# Step-by-step substitutions in a nanobody against a bacterial polyketide cyclase

Target, a bacterial polyketide cyclase: MATIYKEFIVEADASRVWDALRDFGAVHTRLAPGFLTGCELDGKGARIVSFANGLVARELLVGIDEANSRLAYTVTGGKASHHHASAQVFALGEGRSRFVWITDVLPDELAAYIEPMMVQGGVAMKKTLEAAG

Starting nanobody (both chains are numbered sequentially): QVQLQESGGGLVQAGGSLRLSCAASGSIDSYDLVGWYRQAPGKEREFVAAIVWGGRLNYADSVKGRFTISRDNAKNTVYLQMNSLKPEDTAVYYCAVLDKYRPEDGYWGQGTQVTVSS

Backbone model:
Amino acid sequence: MATIYKEFIVEADASRVWDALRDFGAVHTRLAPGFLTGCELDGKGARIVSFANGLVARELLVGIDEANSRLAYTVTGGKASHHHASAQVFALGEGRSRFVWITDVLPDELAAYIEPMMVQGGVAMKKTLEAAG
Amino acid sequence: QVQLQESGGGLVQAGGSLRLSCAASGSIDSYDLVGWYRQAPGKEREFVAAIVWGGRLNYADSVKGRFTISRDNAKNTVYLQMNSLKPEDTAVYYCAVLDKYRPEDGYWGQGTQVTVSS
């Protein structure tokens, strides 16, 4: 059983961070350019994101919670029997935000691949969000 | 286990075309990606083109519109048609099959040299 919890400080207002995060089809430009090289909406509620190594993932939107600045999505396909994630933004004031990214995955051994990818994604997101602001 | 054998590389003038082939010695259907990568001298290996799950085609921006990946299931062979070649396309081209969750556990061919002269 694996839950991967990542958090980092973003030197940008929470509203600006959330605006980028909630823009589901623009993840490869507004959130994690370089880490992601493409994104296409599939017309069935998911985004197909492309990574620099050529692999893709289908991320089905589960929820956009405007009141709590929380995006939830499920990664479908592949060998995971369960792969769900959420990203949430908390205001810290003074142009600063806390970004929390959680992934739950089964089977457990997949966490060894997913966690390093989340570290790389977090670096890209922090860089991009801070450059915009 | 899968073994991959590339062929079709060579020397070609800028603006020319080449077709690379990758013959596979086992089922490649269980992998999340079947595709082509390239490595120029002194550079890291980079993604070129792939067929990914669901049959979707994925291309690096630098080759989009010029390269076409395809596959012949009867021959268990993947092709890369390369048109409008540029000197920047000079590299060793590798065929690979990768797993989404364990991409480092994939299988790679030995590579075929493509040289594009100006």

All structures and binding effects here are computed, not measured.

## Step 1

The nanobody receives Asp32 to His and Leu33 to Phe in CDR1, and Val52 to His in CDR2. Asp32 grazes target Leu55, Leu33 lies against target Gly54 and Leu55, and Val52 meets target Val56.

Predicted affinity decreases sharply, so the starting design remains the baseline. No reliable pose emerges, perhaps because the larger rings crowd this target strand.

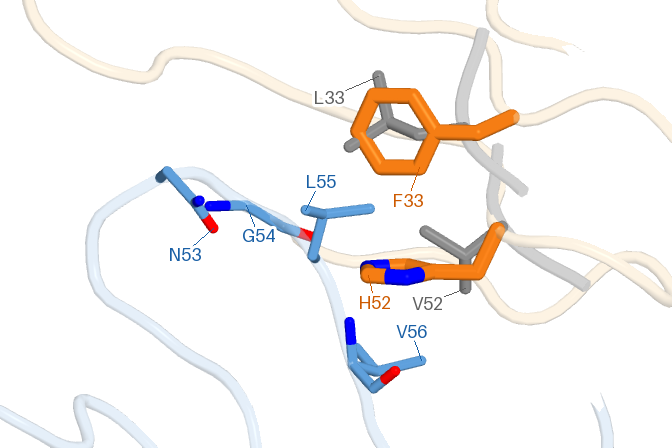
Leu33 to Phe and Val52 to His (old side chains gray, new orange), overlaid on the earlier pose beside target Asn53 to Val56 (blue). Each close-up shows one of several predicted models, with close polar atoms joined by dashes; the description keeps to bonds found in a majority of the models.

## Step 2

CDR3 takes Tyr101 to Phe and Pro103 to Asp. Tyr101 touches the target's Gly78–Ala80 loop, Leu110 and Ile114, and hydrogen-bonds to its His83. Pro103 rests on target Leu55.

The pair is computed to be strongly unfavorable and is dropped. Phe101 reaches target His83, Ile114 and Met117 but leaves the loop, while Asp103 finds no lasting partner. Losing either the hydroxyl or proline's rigidity could be responsible.

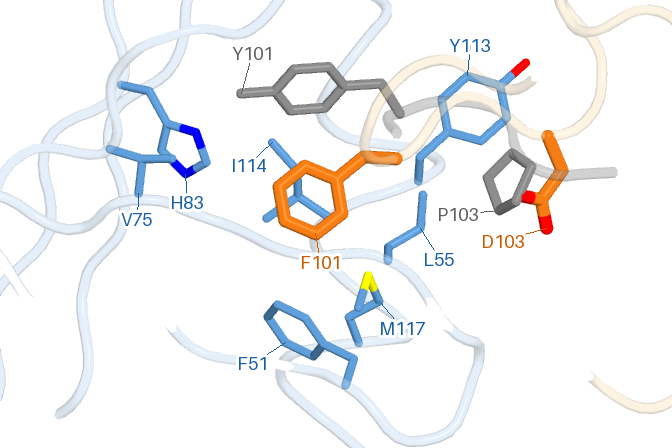
Tyr101 to Phe and Pro103 to Asp, with target Leu55, His83, Ile114 and Met117.

## Step 3

Arg56 to Tyr in CDR2 accompanies Tyr101 to Arg and Arg102 to Leu. Arg56 forms a salt bridge with target Glu40 and leans on target Ile48. Tyr101 sits at the target loop, and Arg102 brushes target Glu109 and Leu110.

This variant badly underperforms in silico and is discarded. It has no dependable pose, possibly because the salt bridge is gone or because Arg101 brings positive charge near target Lys79.

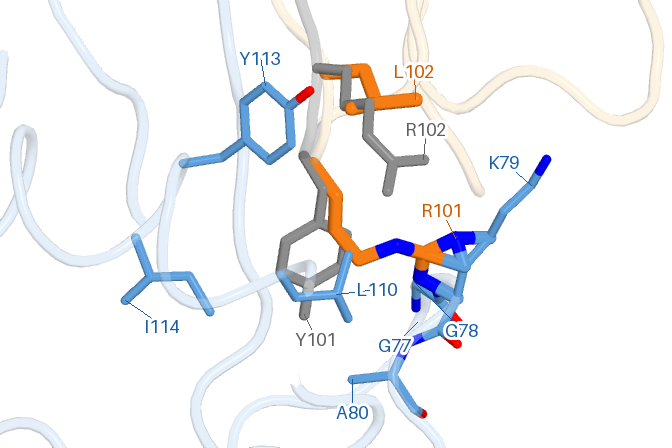
Tyr101 to Arg and Arg102 to Leu, with target Lys79, Ala80 and Leu110.

## Step 4

The substitution is Trp53 to Tyr in CDR2, where the tryptophan covers target Val56 and Arg58.

Predicted affinity increases, and Tyr53 enters the baseline. It keeps only the Arg58 contact, while nanobody Lys100 gains a hydrogen bond to the backbone of target Thr76. The smaller ring may let the neighboring loop settle differently.

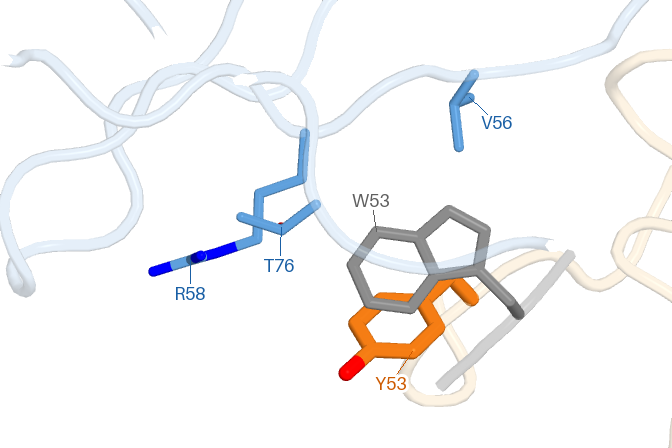
Trp53 to Tyr, with target Val56, Arg58 and Thr76.

## Step 5

Arg56 to Val is paired with Tyr101 to Lys, replacing the partners of target Glu40 and the Gly78–Ala80 loop.

Together they are predicted to diminish binding greatly, and neither is kept. The pose becomes uncertain. As in step 3, a lost salt bridge and a new positive charge are both plausible causes.

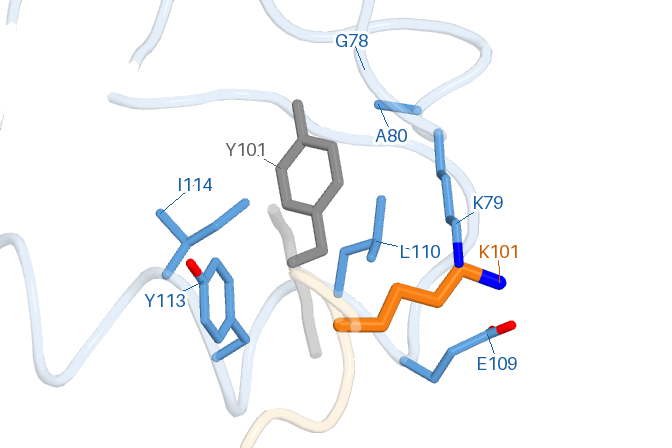
Tyr101 to Lys, with target Gly78, Lys79, Ala80 and Leu110.

## Step 6

Next comes Arg102 to Asn. In the current baseline, the arginine lies against Tyr113 on a target helix.

Predicted affinity is essentially unchanged, so Arg102 stays. Asn102 preserves the contact and hydrogen-bonds to Tyr113, suggesting that positive charge is dispensable here at this stage.

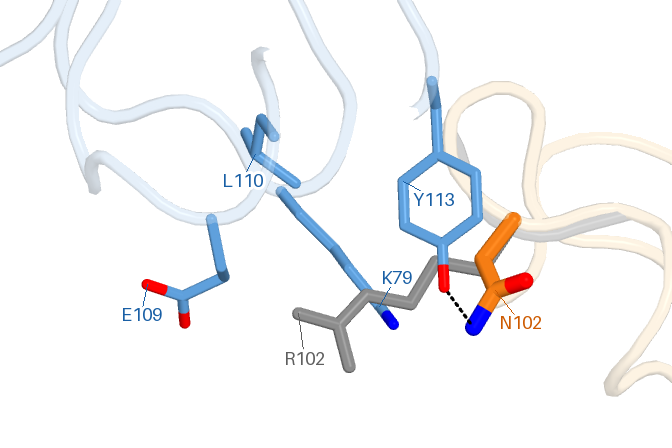
Arg102 to Asn, with target Glu109, Leu110 and Tyr113.

## Step 7

CDR3 receives Lys100 to Leu and Tyr101 to Glu. Lys100 bonds to the backbone of target Thr76, and Tyr101 spans the target's Gly78–Ala80 loop, His83, Leu110 and Ile114.

The pair outperforms in silico and joins the baseline. Leu100 nestles against target Ala57 and Gly78. Glu101 gives up His83 but hydrogen-bonds to the backbone of target Lys79 and Ala80, as suits a carboxylate facing backbone amides. Nanobody Ser30 and Asp32 also engage Lys79, and Arg102 meets target Leu110. The gain may come from either substitution or both.

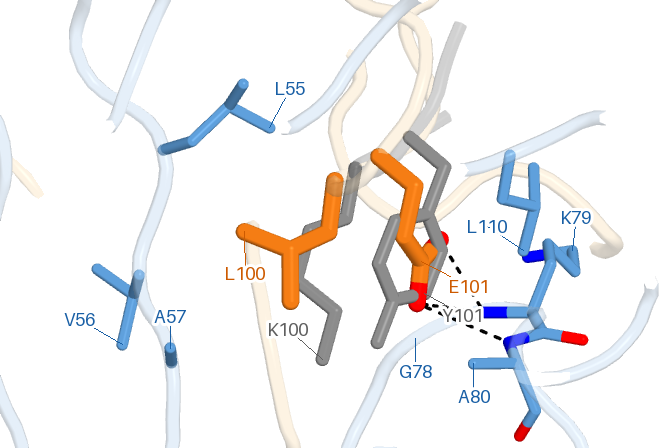
Lys100 to Leu and Tyr101 to Glu, with target Ala57, Gly78, Lys79 and Ala80.

## Step 8

Arg56 to Thr is tested alone, replacing the side chain that touches target Glu40 and Ile48.

Predicted affinity falls steeply, and the baseline keeps Arg56. No trustworthy pose remains. Threonine is short and neutral, so this isolated change suggests that arginine's reach and charge anchor the complex.

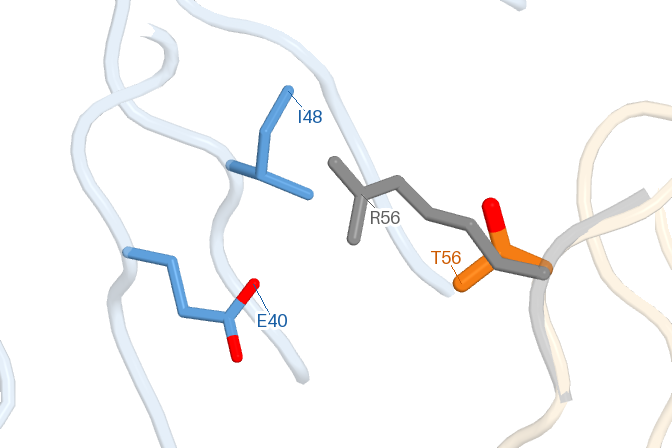
Arg56 to Thr, overlaid on the earlier pose with target Glu40 and Ile48.

## Step 9

Tyr53 to Trp restores the original residue. By now, the tyrosine contacts target Ile48, Arg58 and Gly77.

The reversal is computed to be neutral, and Tyr53 stays. Trp53 touches target Ile48 and Val56, while nanobody Pro103 leaves target Leu55. Tyrosine's earlier advantage apparently depends on the surrounding sequence.

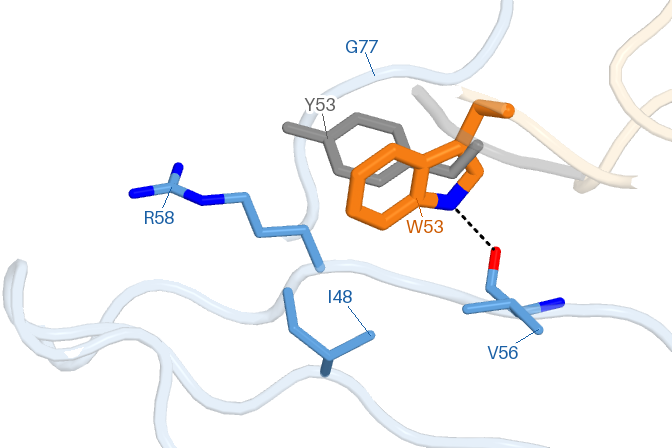
Tyr53 to Trp, with target Ile48, Val56, Arg58 and Gly77.

## Step 10

This step combines Arg56 to Ile, Asp99 to Thr and Arg102 to Gly. The old residues form salt bridges with target Glu40, Lys79 and Glu109, respectively.

The combination is computed to be highly unfavorable and is set aside. The nanobody cannot be placed reliably, and step 8 suggests that losing Arg56 could alone account for that.

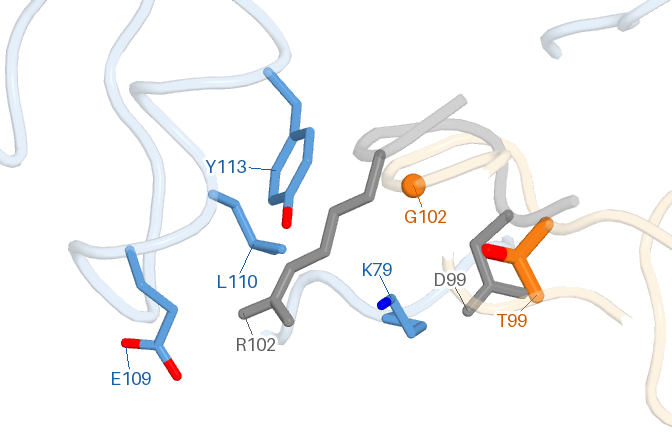
Asp99 to Thr and Arg102 to Gly, with target Lys79, Glu109, Leu110 and Tyr113.

## Step 11

Tyr31 to Phe in CDR1 accompanies Tyr53 to Trp. Tyr31 only skims target Lys79, while Tyr53 meets target Ile48, Arg58 and Gly77.

The variant performs on par in silico, leaving the baseline in place. Phe31 remains peripheral, so the hydroxyl seems to matter little. Trp53 covers target Ile48, Val56 and Arg58.

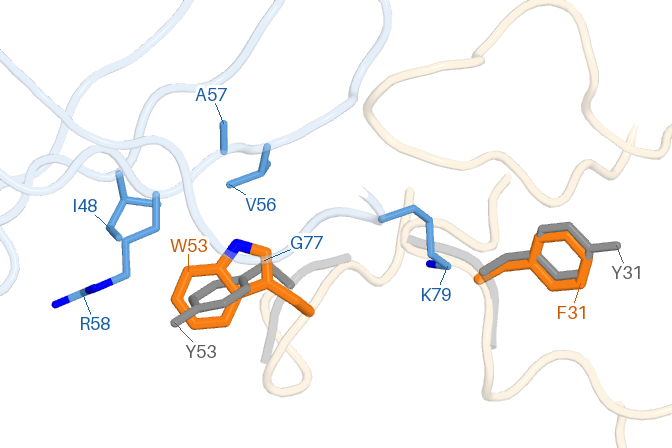
Tyr31 to Phe and Tyr53 to Trp, with target Ile48, Val56, Arg58 and Lys79.

## Step 12

Tyr31 to Phe and Tyr53 to Trp return alongside Leu33 to Thr. Leu33 touches target Gly54 and Leu55.

Predicted affinity holds level, and nothing is adopted. Thr33 keeps only Leu55, and Trp53 hydrogen-bonds to the backbone of target Val56. Nanobody Asn58 and Leu98 gain contacts with target Val56 and Leu55, perhaps offsetting the smaller side chain.

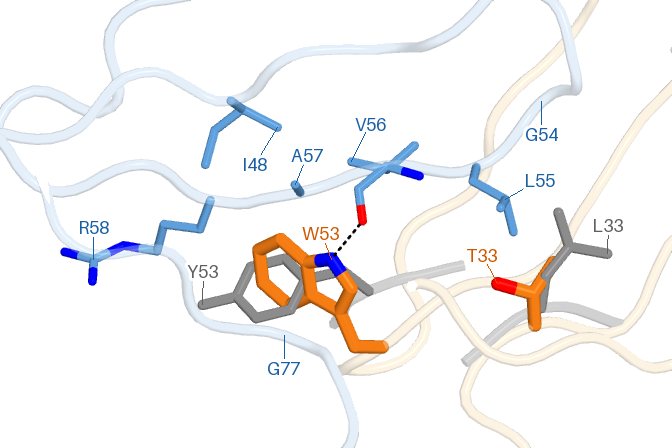
Leu33 to Thr and Tyr53 to Trp, with target Gly54, Leu55, Val56 and Arg58.

## Step 13

Leu33 to Thr is now made alone, opposite target Gly54 and Leu55.

It has no clear effect on predicted binding, so Leu33 remains. Thr33 retains Leu55, and the nanobody's Asn58 and Leu98 contacts reappear, tying that rearrangement to this substitution.

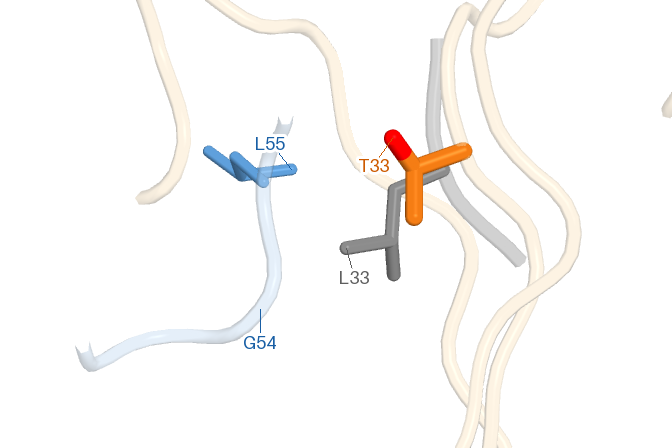
Leu33 to Thr, with target Gly54 and Leu55.

## Step 14

The substitutions are Glu101 to Thr and Arg102 to Phe. Glu101 grips the target loop's backbone, and Arg102 engages target Glu109, Leu110 and Tyr113.

Predicted affinity decreases drastically, and the baseline stands. Thr101 makes only glancing contacts, Phe102 makes no stable ones, and the pose shifts, separating nanobody Arg56 from target Glu40. These CDR3 residues may together help orient the whole nanobody.

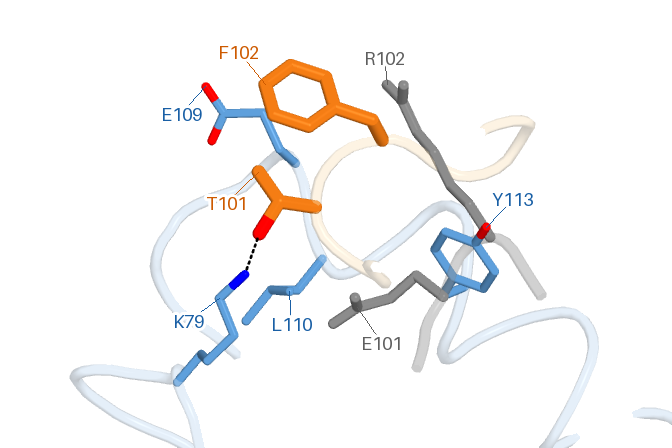
Glu101 to Thr and Arg102 to Phe, with the old nanobody overlaid on the new pose beside target Lys79, Glu109, Leu110 and Tyr113.

## Step 15

Leu33 to Thr and Tyr53 to Trp are combined with Gly55 to Asp in CDR2. Leu33 meets target Gly54 and Leu55, Tyr53 meets target Ile48, Arg58 and Gly77, and nanobody Gly55 has no regular partner.

The trio is predicted to boost binding and becomes the baseline. Trp53 spreads across target Ile48, Val56, Ala57, Arg58 and Gly77, hydrogen-bonding to the Gly77 backbone. Thr33 and nanobody Leu98 share target Leu55. Asp55 has no lasting contact, so any role is probably indirect, perhaps in shaping CDR2. The other two substitutions were neutral singly, but Asp55 is never tested alone.

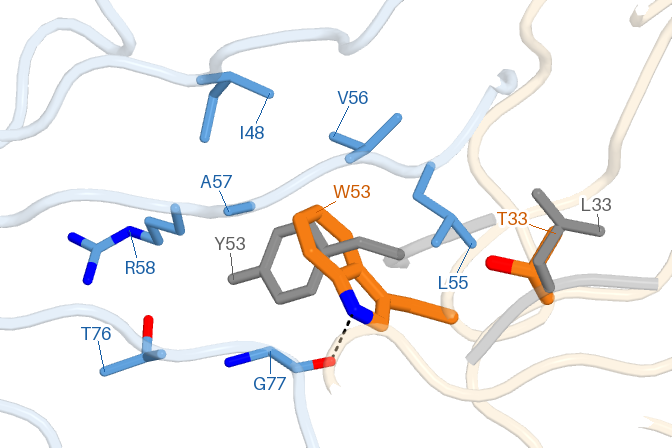
Leu33 to Thr and Tyr53 to Trp, with target Leu55, Val56, Arg58 and Gly77.

## Step 16

CDR2 takes Ala50 to Leu and Asn58 to Phe. Ala50 lightly touches target Gly54, whose backbone hydrogen-bonds to Asn58.

The pair underperforms severely in silico and is dropped. Leu50 presses on Gly54 and Phe58 reaches target Ile48 and Val56, but the hydrogen bond disappears. Framework Tyr37 and Phe47 lose target Asn53, and nanobody Thr33 loses target Leu55. The added bulk may pry this region apart.

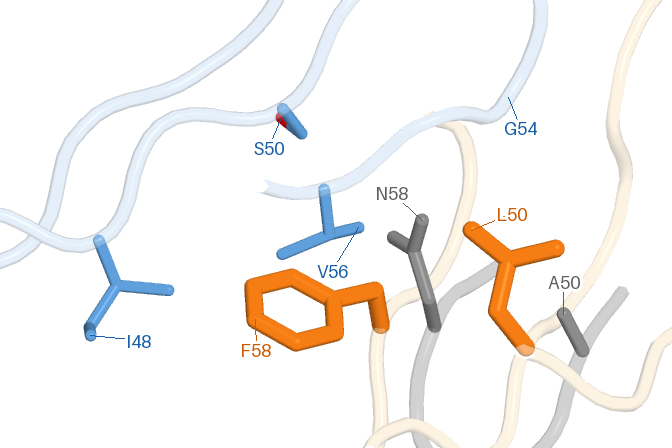
Ala50 to Leu and Asn58 to Phe, with target Ile48, Gly54 and Val56.

## Step 17

Ser30 to Gly accompanies Leu98 to Thr and Asp99 to Glu. Ser30's backbone and Asp99's carboxylate hold target Lys79, while Leu98 rests on target Leu55.

The set is computed to be unfavorable and is not kept. Both Lys79 interactions survive, but Thr98 scarcely reaches Leu55 and nanobody Thr33 loses it. Reduced hydrophobic cover is a likely cause.

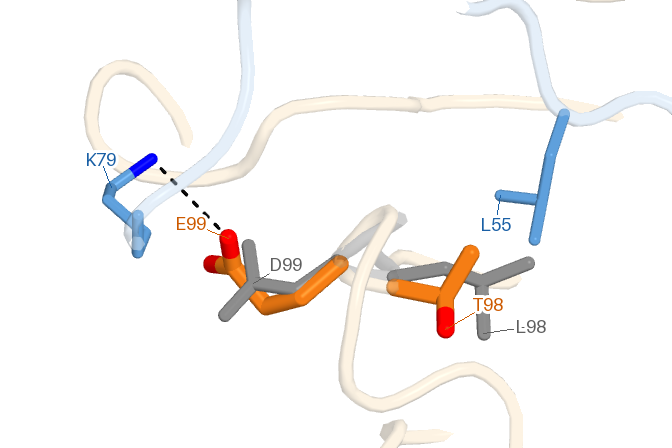
Leu98 to Thr and Asp99 to Glu, with target Leu55 and Lys79.

## Step 18

This variant carries Tyr31 to His, Leu100 to Arg and Arg102 to Tyr. Tyr31 grazes target Lys79, Leu100 contacts target Ala57 and Gly78, and Arg102 pairs with target Glu109.

Predicted affinity drops markedly, so the baseline is retained. His31 meets the target loop, Arg100 bonds to the backbone of target Val56 and Thr76, and Tyr102 replaces the salt bridge with a hydrogen bond. Nanobody Ser30 and Asp105 lose target Lys79 and Tyr113, respectively. Those losses, or the cost of burying Arg100, may outweigh the new contacts.

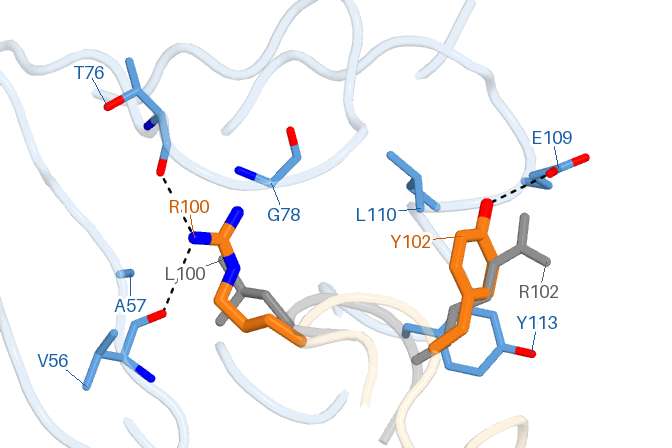
Leu100 to Arg and Arg102 to Tyr, with target Val56, Thr76, Glu109 and Tyr113.

## What this target wants

The best design comes from step 15: QVQLQESGGGLVQAGGSLRLSCAASGSIDSYDTVGWYRQAPGKEREFVAAIVWGDRLNYADSVKGRFTISRDNAKNTVYLQMNSLKPEDTAVYYCAVLDLERPEDGYWGQGTQVTVSS

It carries Thr33, Asp55, Leu100 and Glu101, with Trp53 restored. It far outperforms the start in silico, and its interface is modelled with confidence.

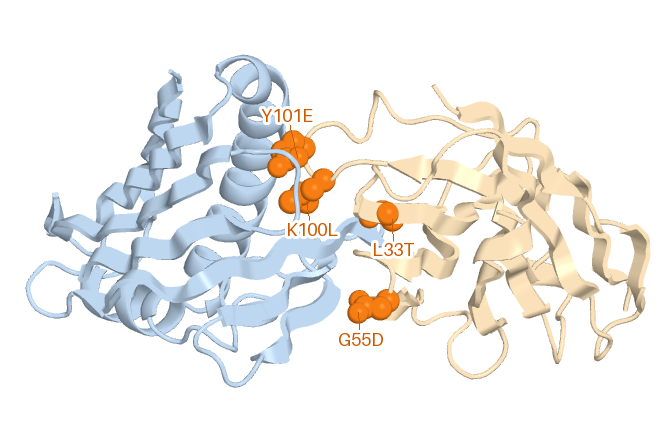
The final complex, with the target pale blue, the nanobody pale orange and side chains that differ from the start as orange spheres.

The predictions favor complementary charges: nanobody Arg56 for target Glu40, and Asp32 and Asp99 around target Lys79. They favor Glu101 against the target loop's backbone, paired with hydrophobic Leu100. At the target helix, Arg102 meets Glu109 and Tyr113, although Asn was tolerated earlier.

Along the target's Gly54–Arg58 strand, they favor an aromatic residue at nanobody position 53, Leu or Thr at 33, and nonpolar Leu98 and Pro103. Nanobody Asn58 and Tyr37 supply hydrogen bonds to the target backbone.

The clearest thing to avoid is replacing Arg56. Results from combined substitutions also caution against positive charge, Phe or Thr at nanobody position 101, and extra bulk at 33, 50, 52 or 58.